The target was a chemoreceptor zinc-binding domain-containing protein from an unclassified Sulfurovum.

Target sequence: MTREELLKSLSDAKDLHFANNRRIHSIVRNRAFIHRPPVADVSQCQFDKWLRSDSIIEKVVGSIFYGDLLTLHNKWHNVYLNIYYSFFENQKLTELLEKIDQSEKEKEIEKLTEKMSKIKFKLTPLDEEKIKTLLSDLEKISNQIKSTIESCERKINATSSSLFDKPK

Starting minibinder: GSSYLKKGQISPVKLKVQFKHIRKNPDATEDDYINAFDLLKEQIKLAGDDKEYLKGVKDVIKESIKNLEAAGKPELVELLKKVLAQ

Modelled complex:
């Protein structure tokens, strides 16, 4: 793995957390699935799989920063799981997403996407308090992940080139 | 390929439909467009060395830029041009 490949992977993870938070906020604001919700289960998350692979990240950033990334990312998914199962989980949504994923016909995909966007959910005043707290927690954890990734990037940039493959 | 890569490339026709859906929604906000741009940006990263797929994604981006120009949305045009250029 080159230094540049490792830095790109972390920058992509940083961008993903901002994108995921923004998408969750949009679904909640609209009370509707105008966007596909992010993957909730950490075991299906490609970033978690990458962190646990044979990458050199732990060797370069050390066990403390590596452990912080794993812990914070798991916390993020635990908070998002609560949002997902409380407000987003929907059998009709799941069925529509599967049909969209299996289709290559533009007109069919348009009809399915419109049906998905019409799936709405209502929030009681208690639900609004709950989801507001969960969104706040999600943003706090995302900021901690961002800060930890930025510290990792600084450490990767300061590490000897002998630990990395040569650029291609 | 990207170290985040799963084999979850989204076909260009689905990317086109998602953007069209946002554009046709009169209540769509700037954030809804940015969410669609994030999806396109992610797919460029997932393309890796797949030149045919990358061309398909970039063609959707170029068509979307033309649609945003026609809609008089210059700030969104500039953001999407940055996605194309990465």
């Amino acid at each position: 793995m080159t230094r540049e490949e490792l830095l790109k992977s972390l920058s992509d993870a940083k961008d993903l957390h901002f994108a995921n938070n923004r998408r969750i906020h949009s679904i909640v604001r609209n009370r509707a699935f105008i966007h596909r919700p992010p993957v909730a289960d950490v075991s299906q998350c490609q970033f978690d799989k990458w962190l646990r692979s044979d990458s050199i990240i732990e060797k370069v950033v050390g066990s403390i920063f590596y452990g912080d990334l794993l812990t914070l990312h798991n916390k993020w998914h635990n908070v998002y799981l609560n949002i997902y199962y409380s407000f987003f989980e929907n059998q009709k949504l799941t069925e529509l997403l599967e049909k969209i994923d299996q289709s290559e016909k533009e007109k069919e995909i348009e009809k399915l996407t419109e049906k998905m966007s019409k799936i709405k959910f209502k929030l009681t005043p208690l639900d609004e308090e709950k989801i507001k707290t969960l969104l706040s927690d999600l943003e706090k954890i995302s900021n901690q992940i961002k800060s930890t990734i930025e510290s990792c990037e600084r450490k990767i940039n300061a590490t000897s080139s002998s630990l990395f493959d040569k650029p291609k | 390929g990207s170290s985040y890569l799963k084999k979850g490339q989204i076909s260009p026709v689905k990317l086109k439909v998602q953007f069209k859906h946002i554009r046709k929604n009169p209540d769509a906000t700037e954030d809804d467009y940015i969410n669609a741009f994030d999806l396109l940006k992610e797919q460029i990263k997932l393309a890796g060395d797949d030149k045919e797929y990358l061309k398909g994604v970039k063609d959707v981006i170029k068509e979307s830029i033309k649609n945003l120009e026609a809609a008089g949305k210059p700030e969104l045009v500039e953001l999407l041009k940055k996605v194309l250029a990465q």

All structures and binding effects described here came from computation rather than measurement.

The first design combined T29I, in a binder loop, with N35S, in helix 3, and greatly improved predicted binding. Ile29 lay against target Arg29, where threonine had formed a hydrogen bond. Ser35 gave up asparagine's hydrogen bonds to target Ser26 and His35 but still touched Arg22. The pose shifted, bringing binder Ile10 and Leu39 against target His35, so closer nonpolar contact may have outweighed the lost bonds. This design became the reference.

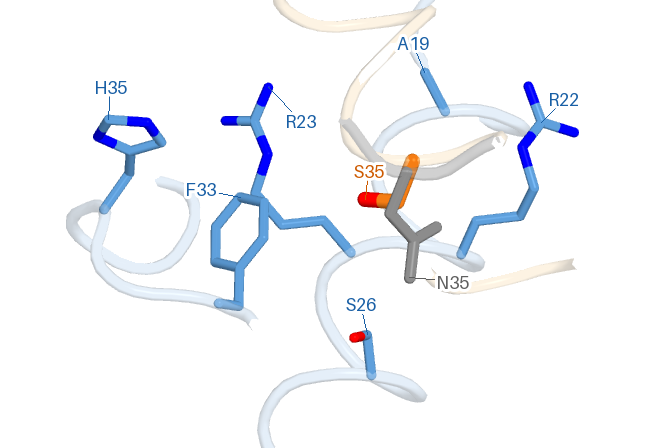
N35S beside target Arg22, Ser26 and His35, with the old side chain gray, the new one orange and target residues blue. These views use one predicted model apiece and draw its polar contacts as dashes; the text counts only contacts that most of the models share.

Y4I in helix 1 and V13L in helix 2 left predicted binding essentially unchanged. Tyr4 had rested against target residues including Leu16, Phe47 and Trp50, whereas isoleucine made no steady contact. Leu13 kept valine's partners, target Glu104, Glu106 and Ile109, and added Lys105. Either the aromatic contact mattered little or gains elsewhere offset it. The reference stayed.

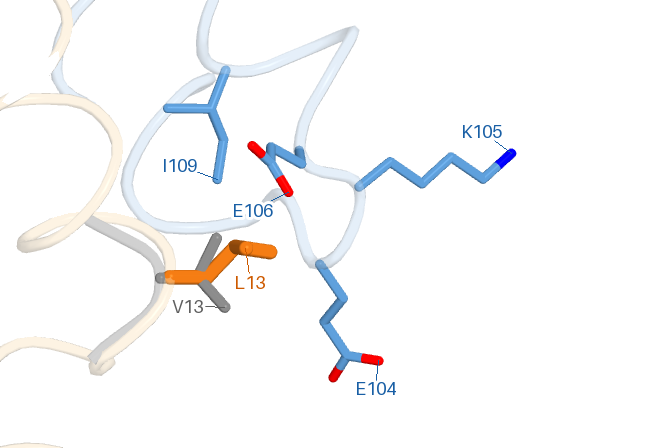
V13L with target Glu104, Lys105, Glu106 and Ile109.

Predicted binding fell sharply with the loop substitutions S11A and I29M plus D32V in helix 3. Ala11 lost a marginal contact with target Glu104, and Met29 left target Arg29, only grazing Asn30. Val32 reached target Ile34 and His35 but could not reproduce aspartate's hydrogen bond to Ser26 or salt bridge with Arg31. This polar patch may need a carboxylate, and the design was dropped.

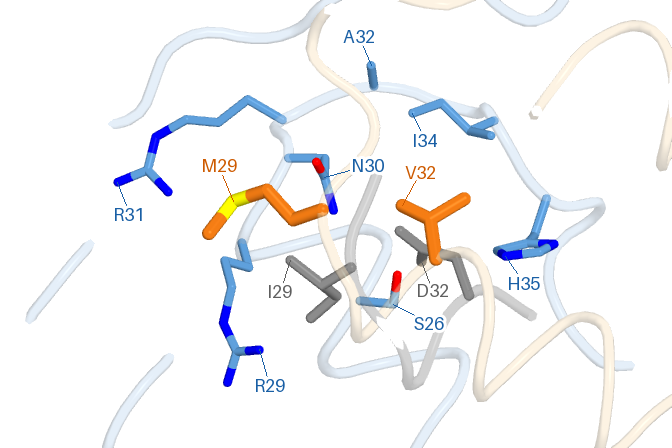
D32V and I29M among target Ser26, Arg29, Asn30, Arg31, Ile34 and His35.

K16I in helix 2, paired with D32S, greatly reduced predicted binding. No reliable complex emerged, so new contacts could not be read. Binder Lys16 and Asp32 had formed salt bridges with target Glu106 and Arg31, respectively, and removing both charges plausibly loosened separate parts of the interface. Neither substitution was kept.

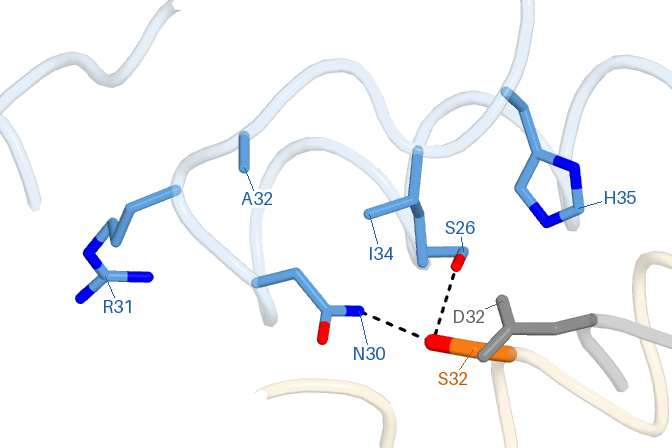
D32S near target Ser26, Asn30 and Arg31.

With L5R in helix 1 and K62E in helix 4, predicted binding improved. Leu5 had made no steady contact, but arginine formed salt bridges with target Glu98 and Asp101, despite the like charge of nearby Arg36. Position 62 stayed off the interface. The new charge pairing was a possible cause, though untested alone, and both substitutions entered the reference.

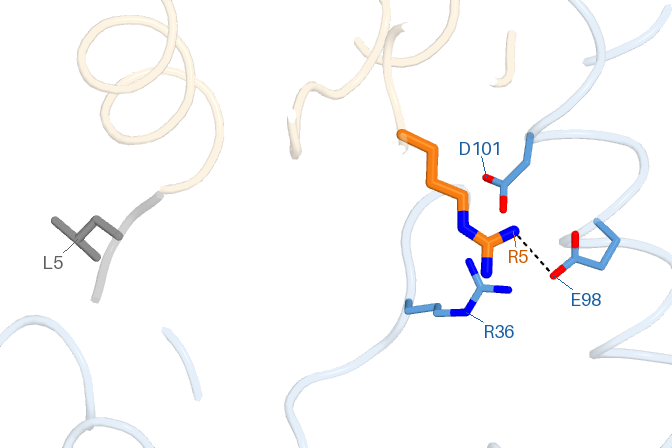
L5R near target Arg36, Glu98 and Asp101, with the old binder laid onto the new pose.

The next design joined V13L to the reversion S35N, and predicted binding was much reduced. Leu13 again added target Lys105, while Asn35 left target Arg22 for a hydrogen bond to the Arg23 backbone. Binder Asn25 also lost its bond to target Asn30. Because V13L had been tolerated in another pairing, asparagine was the likelier cause, and the reference stood.

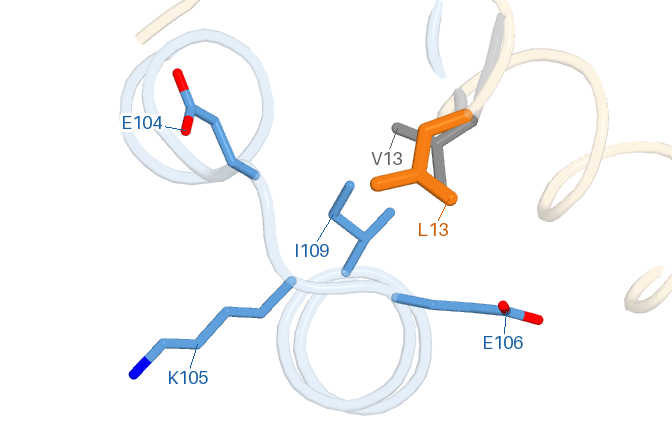
V13L against target residues Glu104 to Glu106 and Ile109.

K16R with D32S reduced predicted binding. Arg16 preserved the salt bridge with target Glu106. Ser32 still hydrogen-bonded to target Asn30 but lost the bond to Ser26 and the salt bridge, which in this reference involved Arg29. The pose moved too. With the charge at 16 conserved, the missing carboxylate seemed the more probable explanation. The pair was discarded.

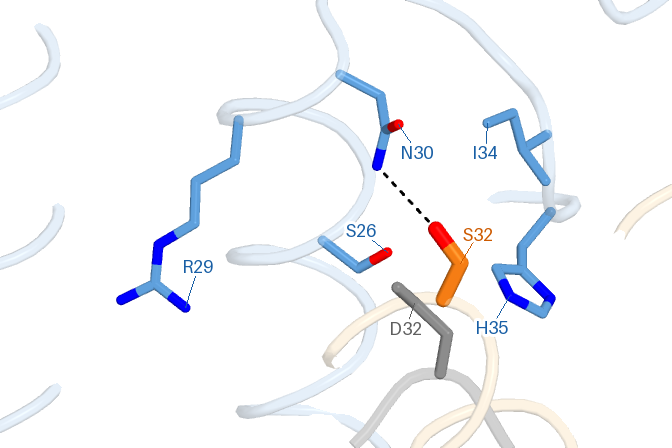
D32S with target Ser26, Arg29, Asn30, Ile34 and His35.

Combining R5N with I22K in helix 2 also lowered predicted binding. Asn5 lost arginine's salt bridges with target Glu98 and Asp101. Ile22 had only brushed target Asn30, whereas lysine bonded to the backbone of target Ile34 and lay against His35. In the shifted pose, binder Ile10 and Gln18 lost their contacts with that loop, perhaps cancelling the gain. The reference was retained.

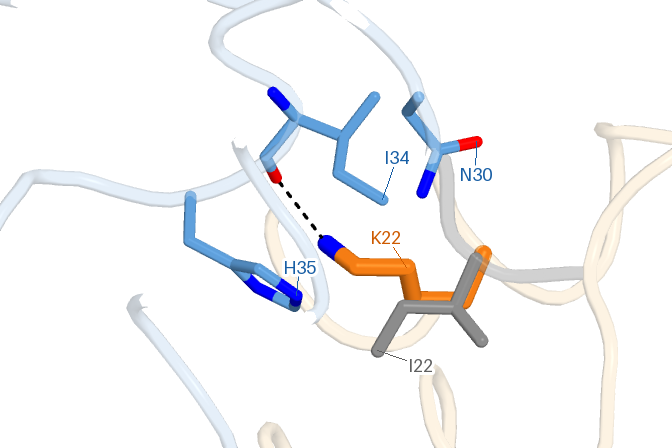
I22K beside target Asn30, Ile34 and His35.

F19Q in helix 2, N25Q in the following loop and E30K in helix 3 produced a large improvement in predicted binding. Positions 19 and 30 had no steady target contact before or after. Gln25 exchanged asparagine's hydrogen bonds to target Arg29 and Asn30 for contact with Ile34. Binder Gln18 gained hydrogen bonds to the target's Ile34 backbone and His35, and binder Lys14 to the Asp101 backbone, while Arg5 lost its bridge to target Glu98. Better seating against the target's loops may explain the gain, and all three substitutions joined the reference.

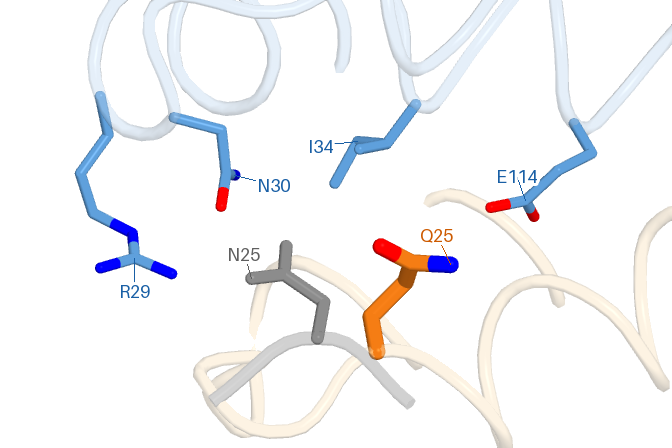
N25Q among target Arg29, Asn30, Ile34 and Glu114.

Predicted binding dropped steeply with I22F and the helix 3 substitution L39R. Phe22 pressed more fully against target Ile34 and His35, but binder Gln18 lost its hydrogen bonds to both. Arg39 put positive charge near target Arg23 and Arg36, where leucine had only skimmed Arg23. Crowding and repulsion were both plausible, and neither substitution was kept.

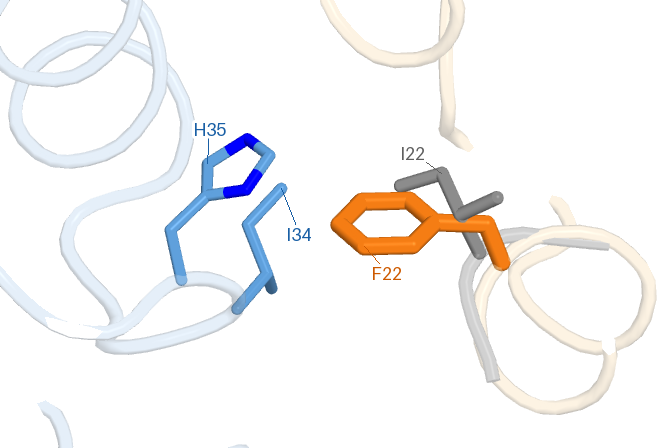
I22F next to target Ile34 and His35.

A design carrying K14P in helix 2 and the loop substitutions A28G and I29T greatly reduced predicted binding. Its placement on the target was uncertain. Lys14 had lain against target Ile100 and Ile109, bonded to the Asp101 and Ser103 backbones and paired with Glu104. Proline cannot supply that reach or charge and tends to disrupt helices. The loop substitutions also altered the binder's contact point with target Arg29. The reference held.

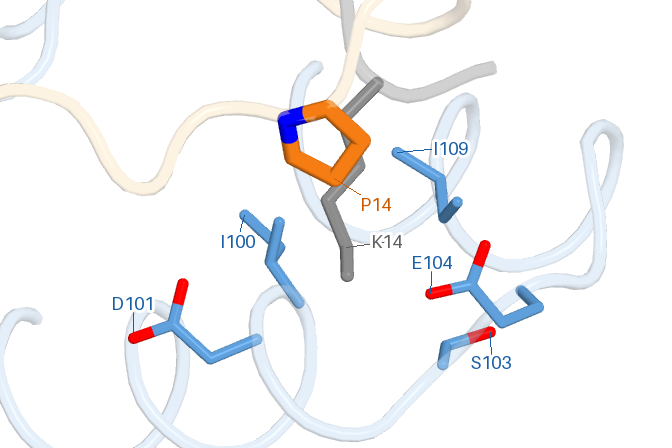
K14P near target Ile100, Asp101, Ser103, Glu104 and Ile109, with the variant laid onto the earlier design's pose.

Reverting three positions together, with R5L, I29T and S35N, reduced predicted binding substantially. Arg5 no longer had a steady contact to lose. Thr29 scarcely reached target Arg29, and binder Asp27 and Gln18 lost their hydrogen bonds to the target. Asn35 bonded to target Arg22, Ser26 and His35, which evidently did not compensate. The reversions were set aside.

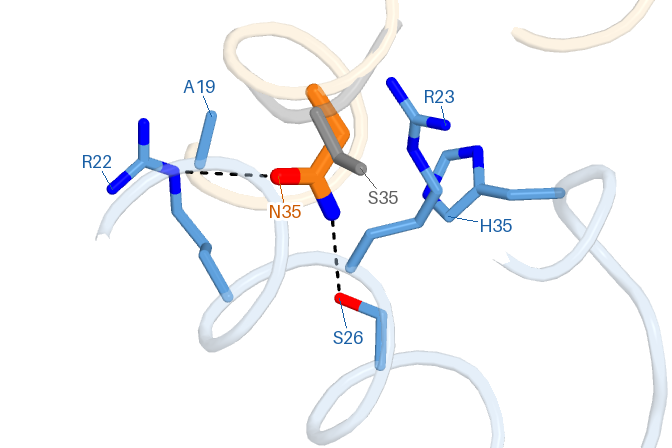
S35N with target Ala19, Arg22, Arg23, Ser26 and His35.

When S35N was paired with H21F in helix 2, predicted binding was about the same. Phe21 kept histidine's contacts with target Thr113, Glu114 and Ser117 and added Ile34. Asn35 bonded to target Ser26, His35 and the Arg23 backbone. Either phenylalanine offset a cost, or asparagine's effect depended on its surroundings. The reference did not change.

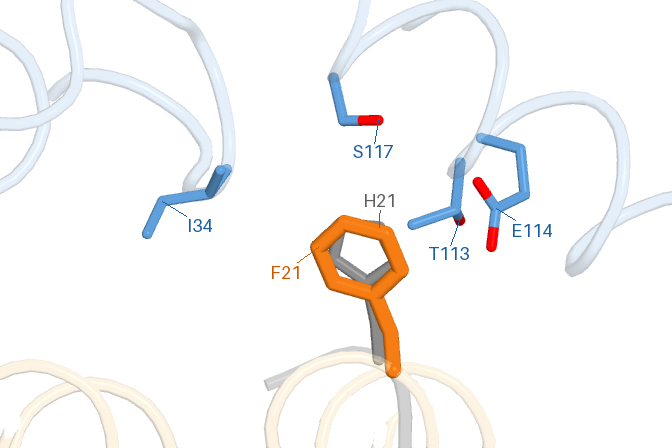
H21F against target Ile34, Thr113, Glu114 and Ser117.

K14G, I29A and D32G together caused a large reduction in predicted binding. No dependable pose was found. The substitutions stripped away the side chains that had engaged target Glu104, Arg29 and Ser26, and glycine may also have weakened helices 2 and 3. None was carried forward.

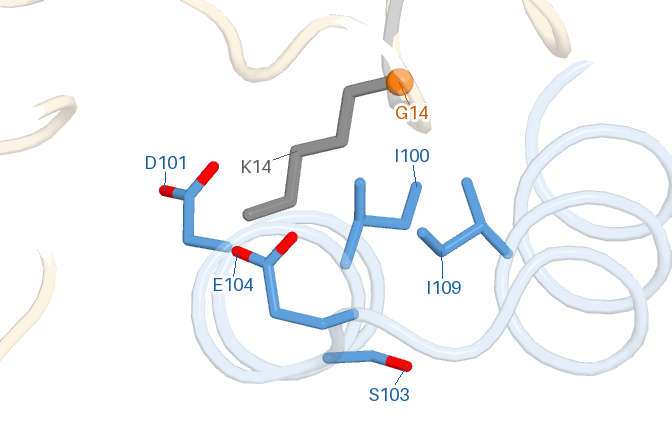
K14G near target Ile100, Asp101, Glu104 and Ile109, with the variant laid onto the earlier design's pose.

Predicted binding was far lower with I22Q, Q25M and the helix 3 substitution K41P. The complex could not be modelled with confidence. Binder Ile22 and Gln25 had bordered target Ile34, and Lys41 had paired with target Asp15. Proline removed that charge and may have distorted the helix, though its share was unknown. The reference remained.

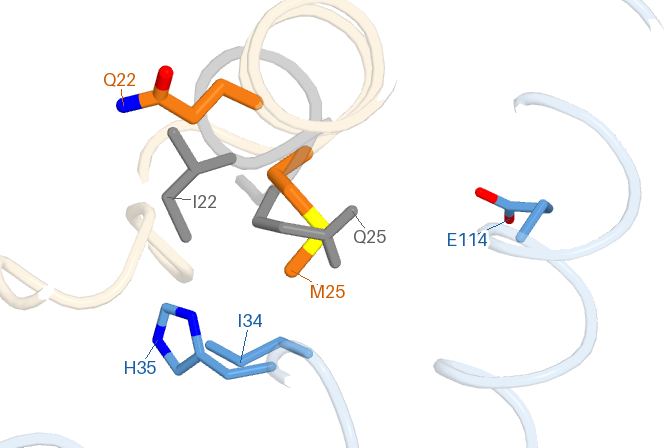
Q25M and I22Q near target Ile34, His35 and Glu114, with the variant laid onto the earlier design's pose.

K14F and V17K, both in helix 2, strongly reduced predicted binding. Phe14 contacted target Arg36, Ile100, Thr113 and Met116 but lost all of lysine's polar bonds. Lys17 gained a salt bridge with target Glu114 while leaving Ile109. Binder Ser11, Val13 and Lys16 lost contacts with target Glu104 or Glu106, suggesting that this end of the helix had come loose. The pair was not adopted.

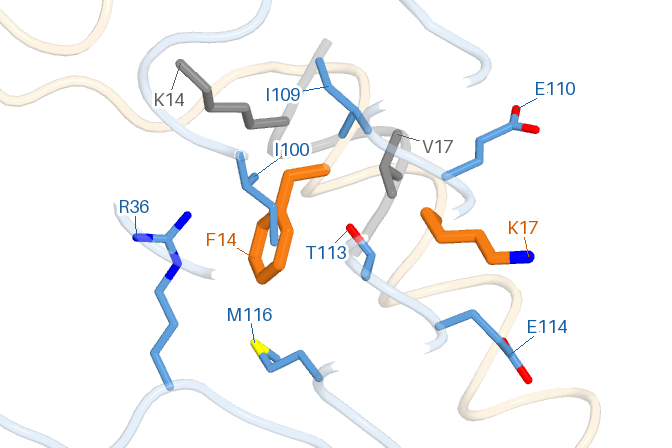
K14F and V17K among target Arg36, Ile100, Ile109, Glu110, Thr113, Glu114 and Met116.

Pairing K14F with K41R reduced predicted binding as well. Phe14 took the same position, and the same neighboring contacts disappeared, pointing to lysine as an anchor for that region. Arg41 kept a positive charge yet lost the salt bridge with target Asp15. The reference was kept.

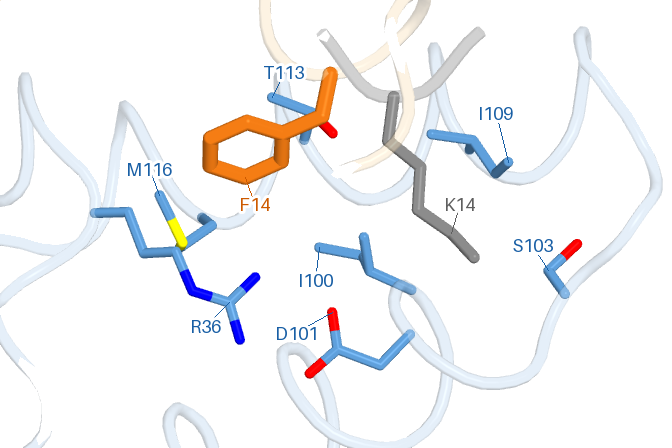
K14F with target Arg36, Ile100, Asp101, Ser103, Ile109, Thr113 and Met116.

The best design overall carried L5R, F19Q, N25Q, T29I, E30K, N35S and K62E. Its modelled interface was confident, and its predicted binding was greatly improved over the start.

Final minibinder: GSSYRKKGQISPVKLKVQQKHIRKQPDAIKDDYISAFDLLKEQIKLAGDDKEYLKGVKDVIEESIKNLEAAGKPELVELLKKVLAQ

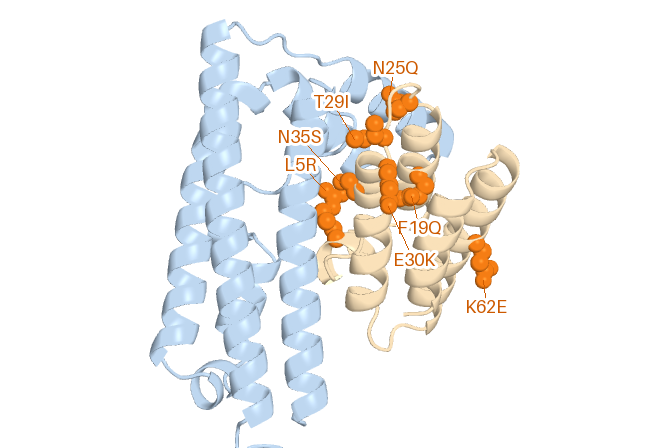
The final complex, with the target pale blue, the binder pale orange and side chains that differ from the start as orange spheres.

The predictions favored a helix 2 that matched the target's acidic patch, with binder Lys14 at Glu104 and the nearby backbone, Lys16 at Glu106 and Lys20 at Glu110, while nonpolar Val13 and Val17 covered Ile109. Binder Gln18 and Gln25 engaged the target loop around Ile34. The target's Arg22 to Asn30 stretch suited nonpolar Ile29, acidic Asp32 and Asp38, and small Ser35, though asparagine there was tolerated once. Further along helix 3, binder Lys41 paired with target Asp15.

Every design that replaced Lys14, Ile29 or Asp32 had lower predicted binding, although no substitution was tested alone. The predictions also argued against proline or glycine in the interface helices, added positive charge facing target Arg23 and Arg36, and bulk that disturbed binder Gln18.